# A helical minibinder against a Kocuria HtaA domain

The target was an HtaA domain-containing protein from unclassified Kocuria, possibly represented here by a single domain.

Target sequence: MNTSRNVVIEWGIRSSFVSYVEALPDGRVQVGDGAQRSEDHAFLFPGILQPTGDIHCTGFVRFGGHRGMLSVMFEDFRIHRNQEVCAHVNGAECCIATLSNGREGPGERLVFEKVTLTDDGAFVLGDIYRPGDPLRPLTIVPRGHPAEFGTERLSKGIYAVP

Starting minibinder: MSERQRRLFDKYTEEFQRTMKELMEELSEKLAASSSEEERERIIQQLRFLEKLEASKPRRVMPQVEREERAERQ

All structures and effects on binding described here were computed rather than measured, and they may be mistaken.

## Binder helix 2 and the target's H66–L70 segment

The first variant, M20Y+F49Y, ranked higher than the starting design. On binder helix 1, M20 had only grazed the target's M69, whereas tyrosine rested against it. On helix 2, the ring at position 49 kept its place among target residues Y20, H66, L70, G126 and I128, now carrying a hydroxyl. Binder L50 also reached M69. Fuller packing around that methionine may have helped, although the two mutations could not be credited separately. Both were carried forward in the best design so far.

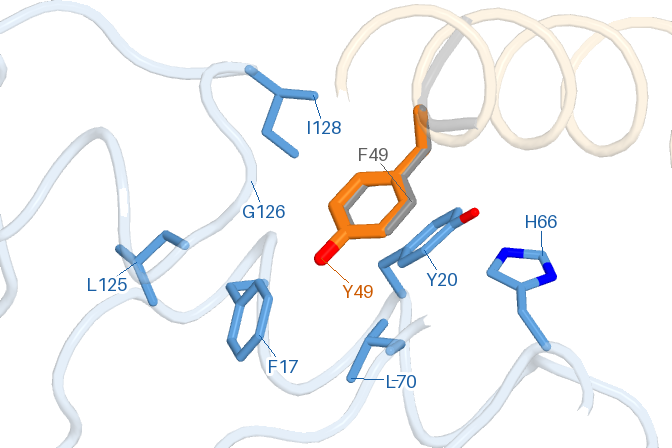
F49Y among target residues Y20, H66, L70, G126 and I128, with the old side chain gray, the new one orange and the target's residues blue. These views use one predicted model apiece and draw its polar contacts as dashes; the description keeps to bonds found in a majority of the models.

L47I+R67A left the ranking about where it was. Neither leucine nor isoleucine at position 47 on helix 2 made lasting contact with the target. Farther along that helix, the binder's R67 had merely brushed target N90, and alanine gave up that touch. Little seemed to depend on either side chain, and neither mutation was kept.

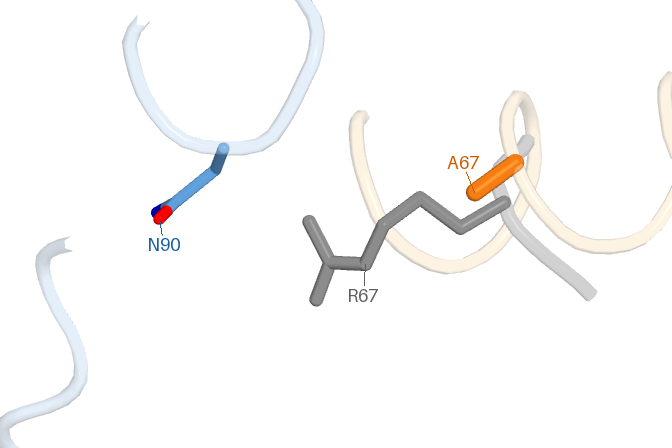
Binder mutation R67A, shown with target N90.

With L50Q+K52L, the design ranked far lower. Glutamine at 50 retained leucine's contacts with target H66 and M69 and added a hydrogen bond to H66. Leucine at 52 still met target I128 but lost lysine's contact with D127. The pair put a polar amide against a methionine and removed a positive charge beside an aspartate. Either could have outweighed the new hydrogen bond, since a polar group must shed water to enter an interface.

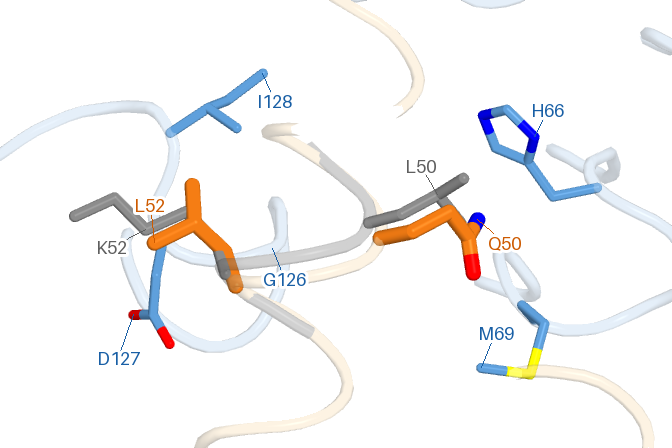
L50Q+K52L beside target H66, M69, D127 and I128.

Y49F+L50F also ranked far below the best design so far. Without its hydroxyl, the ring at 49 kept most of its neighbors but lost target G126. Phenylalanine at 50 met target H66 and M69, as leucine had. Because F49 had reached G126 in the starting design, the bulkier neighbor may have nudged it away, though such small contact changes did not fully explain the drop.

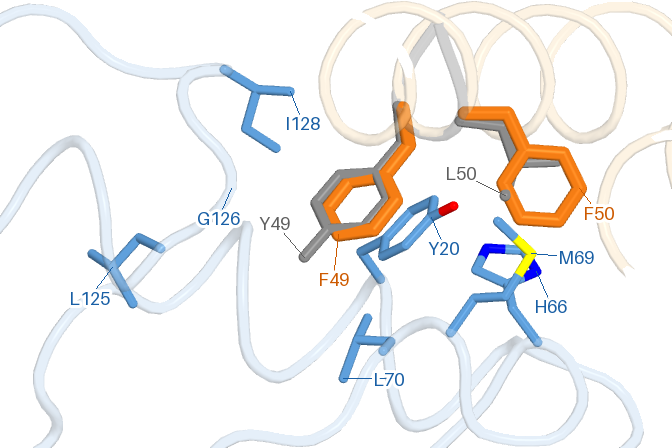
Y49F+L50F with target Y20, H66, M69, L70, G126 and I128.

## Binder helix 1 and the target's F123–I128 region

The variant F16H+L23D ranked far lower, and its position on the target could not be predicted reliably. Before the change, these helix 1 residues had supplied nonpolar surface, F16 against target M69 and L23 against target H66 and R67. Histidine is more polar than phenylalanine, and aspartate is short, charged and costly to bury. Loss of that hydrophobic face was a plausible cause, but there were no dependable new contacts to examine.

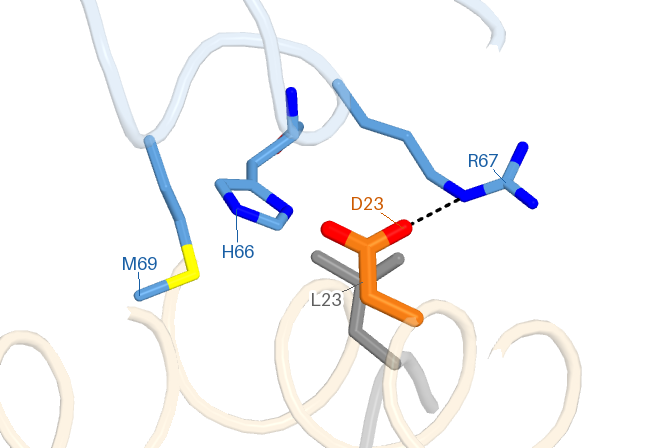
L23D, shown with target H66, R67 and M69.

A large fall in rank followed E26Y+R60Q. On helix 1, E26 had formed a salt bridge with target R67, while tyrosine found no steady partner. On helix 2, R60 had lain against target F123, hydrogen-bonded to its backbone and paired with D127. Glutamine, shorter and uncharged, did none of this and only skimmed target M69. Both mutations removed a salt bridge, so the cost could not be assigned to one.

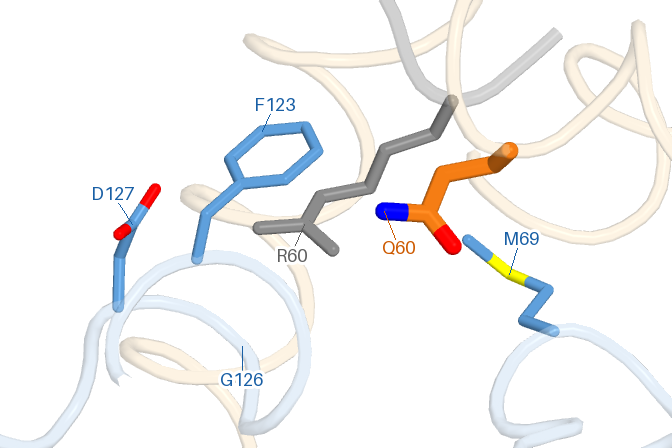
R60Q with target M69, F123, G126 and D127.

E26M+L53F ranked far lower as well. Methionine at 26 replaced the salt bridge to target R67 with a glancing contact. On helix 2, phenylalanine at 53 kept leucine's contact with target M69 and extended to G126, while the adjacent binder K52 lost target I128. The larger ring may have gained its contact by displacing its neighbor.

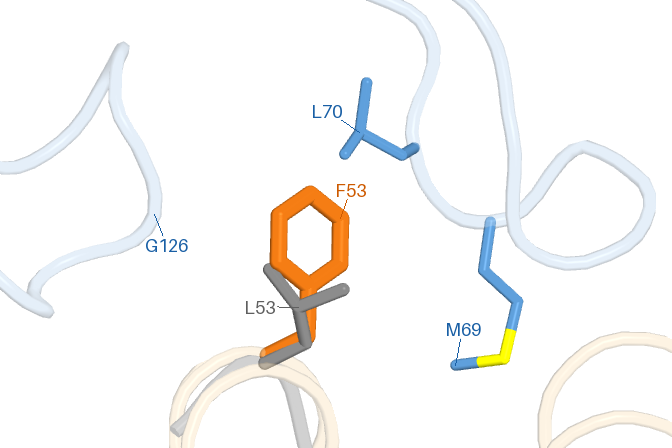
L53F beside target M69, L70 and G126.

For E26R+R59K, the rank again dropped far below the best design so far. The binder shifted on the target, and arginine at 26, no longer paired with target R67, made only faint contact with D119, F123 and P131. On helix 2, R59 had bridged to target D120 and leaned on F123, but lysine held neither. Binder K52 also left target D127 and I128. Repulsion between the new arginine and target R67 could have driven the shift, so the losses at 59 need not have reflected lysine itself.

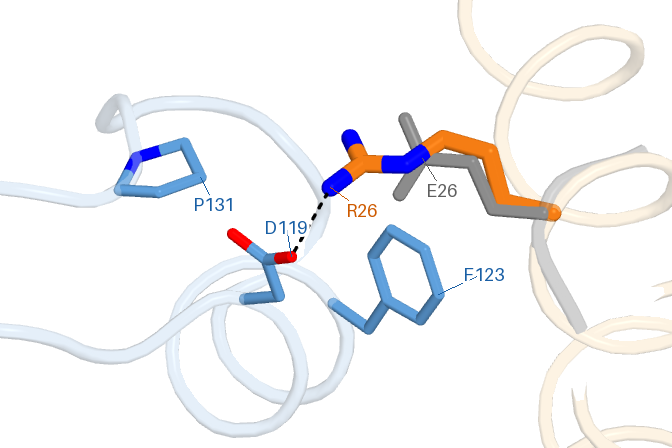
E26R with target D119, F123 and P131, the old binder laid onto the new pose.

E22L+L53F ranked lower. Leucine at 22 on helix 1 exchanged a salt bridge with target R67 for nonpolar contact with the same residue. F53 again touched target M69 and G126. Binder L23 gained M69, but L50 lost it, and K52 lost both target D127 and I128. K52 had thus been disturbed in both variants containing L53F, which suggested that the ring was an awkward fit.

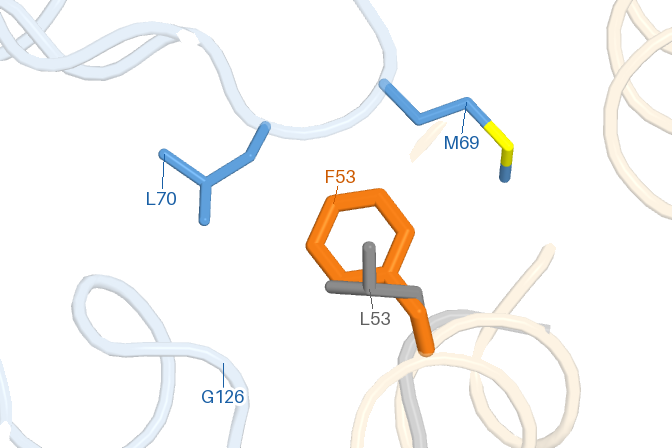
L53F, from E22L+L53F, with target M69, L70 and G126.

Combining L23I+R60Q produced a variant that ranked far lower. Isoleucine preserved leucine's contacts with target H66 and R67. Glutamine at 60 retained only a trace of contact with target F123, without the backbone hydrogen bond or the salt bridge to D127, and binder K52 lost D127 too. The visible damage centered on position 60, although isoleucine, which branches near the backbone and suits helices less well, may have contributed.

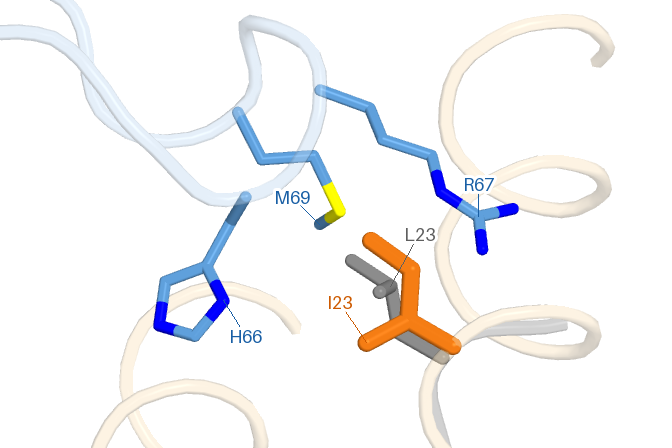
L23I against target H66, R67 and M69.

## Binder helix 2 along the target's Y20, F123 and D127

Q45E+R59Q ranked about level with the best design so far and was not adopted. Glutamate at 45 lay against the target's Y20, as glutamine had. Glutamine at 59 gave up the salt bridge to target D120 but stayed against F123. That salt bridge therefore appeared dispensable, perhaps because water competes well for charges at the edge of an interface.

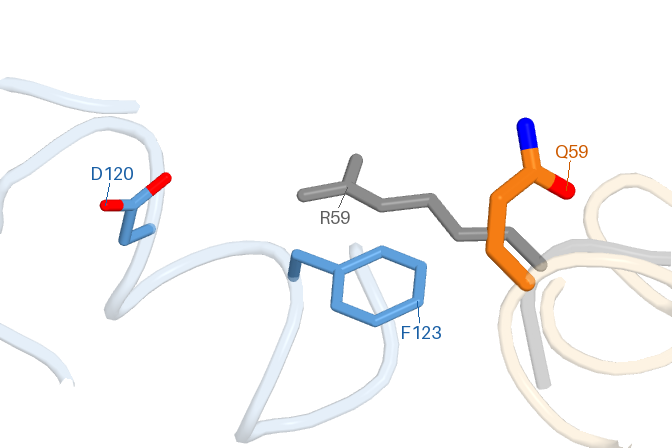
R59Q with target D120 and F123.

By contrast, K52R+R60E ranked far lower. Arginine at 52 stayed against target D127 and hydrogen-bonded to its backbone, but no longer reached I128. Glutamate at 60 lost all steady contact with the target, and binder Y49 lost target G126. Placing a negative charge where arginine had paired with D127 was a likely source of the penalty, and the new bond at 52 did not make up for it.

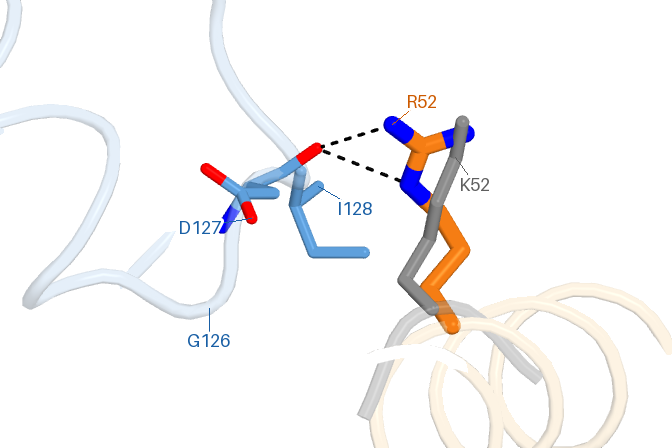
K52R beside target G126, D127 and I128.

The variant Q45A+P63A ranked higher. Alanine at 45 kept only slight contact with target Y20, and neither proline nor alanine at 63 engaged the target steadily. The gains appeared elsewhere on helix 2: binder S56 hydrogen-bonded to target D127, binder R67 settled against N90, and binder R70 hydrogen-bonded to the N90 backbone.

Proline lacks the backbone NH needed for helical hydrogen bonding, whereas alanine strongly favors helices. A more regular helix may therefore have brought these residues to the target, although neither mutation was tested alone. Both joined M20Y+F49Y in the new best design so far.

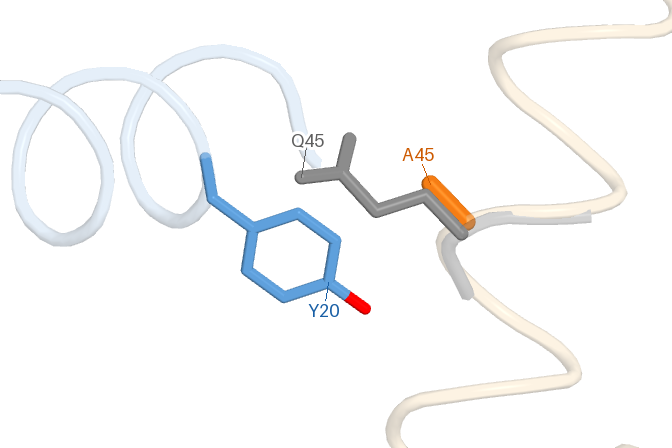
Q45A beside the target's Y20.

On this background, Y49F+R60Y ranked lower. Phenylalanine at 49 kept all of tyrosine's neighbors. Tyrosine at 60 left target F123, G126 and D127 to lie against M69 and hydrogen-bond to its backbone. Binder A63 picked up target F123, while K52 lost D127. The new contacts may have partly compensated for the missing arginine, and any cost of removing the hydroxyl at 49 could not be separated out.

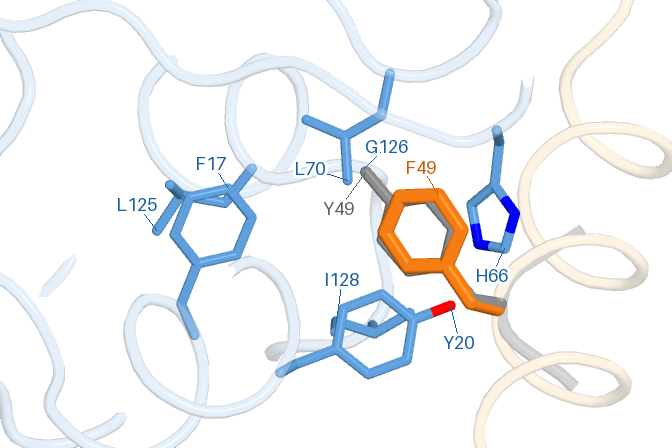
Y49F among target Y20, H66, L70, G126 and I128.

A45F+R60L fell far lower in rank. Phenylalanine at 45 made fuller contact with target Y20 and reached I128, which binder R48 also gained and K52 lost. Leucine at 60 still touched target F123, but lost G126 and could form neither the hydrogen bond nor the salt bridge. Binder R70 slipped from target G91. Nonpolar contact alone seemed a poor substitute for arginine, as every variant replacing R60 had ranked lower, though always with a second mutation present.

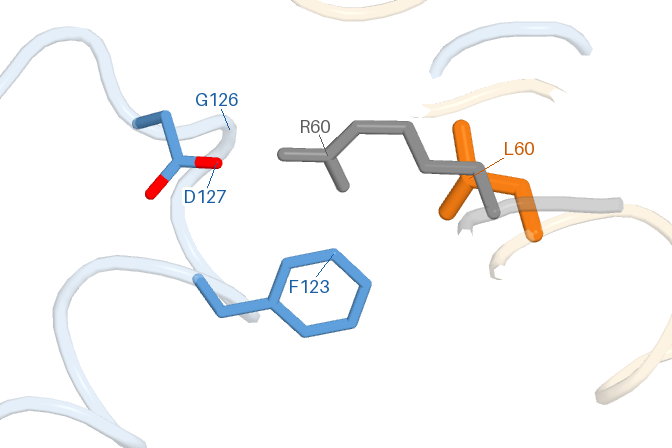
R60L with target F123, G126 and D127.

## Around the target's M69, R67 and N90

F16E+L53I ranked far beneath the best design so far. Glutamate at 16 scarcely reached target M69, which phenylalanine had covered. Isoleucine at 53 kept M69 and added target G126, yet binder Y49 lost G126, L50 lost M69, and S56 lost its hydrogen bond to D127. Together with F16H+L23D, this suggested that the methionine needed a nonpolar partner at 16, though the changed shape at 53 could also have unsettled helix 2.

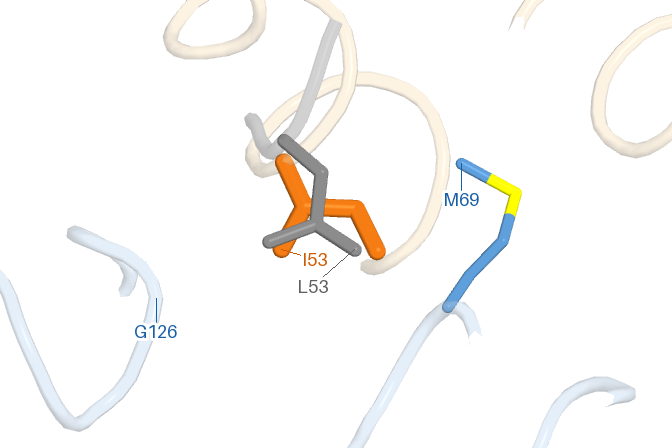
L53I beside target M69 and G126.

The ranking was essentially unchanged by E26Q+R67E, which was not kept. Glutamine at 26 lost the salt bridge and only brushed the target's R67. At the binder's own position 67, glutamate rested against target N90 as arginine had. Neither original charge appeared essential. The earlier falls with tyrosine, methionine or arginine at 26 thus probably owed more to those particular side chains, or to the accompanying mutations, than to the lost salt bridge.

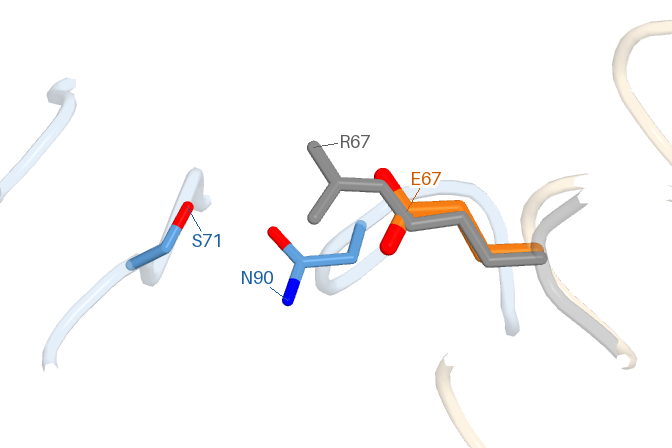
Binder mutation R67E with target S71 and N90.

Y20M+R67A likewise ranked about the same and was not carried forward. Methionine at binder position 20 now maintained contact with target M69, although binder L50 lost it. Alanine at 67 kept only a light touch on target N90. Both positions appeared tolerant. This hinted that F49Y had mattered more than M20Y in the first variant, but the different background left the question open.

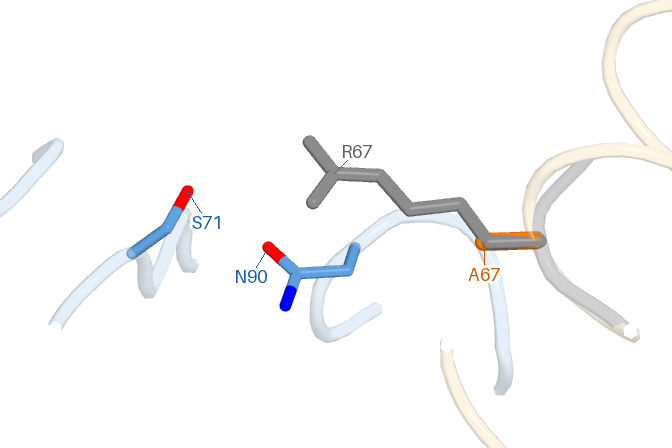
Binder mutation R67A with target S71 and N90.

## The complex as a whole

The best design overall carried M20Y+Q45A+F49Y+P63A. It ranked far higher than the starting design, and its interface was predicted with confidence.

Final sequence: MSERQRRLFDKYTEEFQRTYKELMEELSEKLAASSSEEERERIIAQLRYLEKLEASKPRRVMAQVEREERAERQ

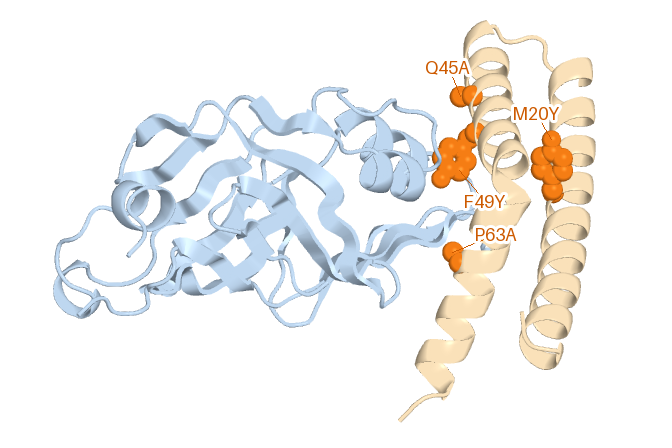
The final complex, with the target pale blue, the binder pale orange and the side chains that differ from the start shown as orange spheres.

## What the target favored in a binder

The predictions favored a largely nonpolar surface around the target's H66–L70 segment. Binder F16, T19, Y20, L50 and L53 surrounded M69, while L23 covered target H66 and R67. Tyrosine was the favored ring at 49, between target Y20, H66, L70, G126 and I128. Polar replacements at 16, 23 and 50, and bulkier or differently branched ones at 23, 50 and 53, all occurred in lower-ranking variants, though each came with another mutation.

At the target's F123–I128 region, the clearest predicted preference was for arginine at 60, which combined packing, a backbone hydrogen bond and a salt bridge to D127. Lysine at 52, lying against target D127 and I128, also looked worth preserving. The favored helix 2 had alanine at 45 and alanine in place of proline at 63, with S56 reaching target D127 and R70 reaching the backbone of N90 and G91.

The predictions allowed more freedom at binder positions 20, 47 and 67, and accepted glutamine at 26 or 59 despite the lost salt bridges. They argued against a positive charge at 26 facing target R67, a negative charge at 60 facing D127, and new contacts gained at the expense of those made by K52 and R60.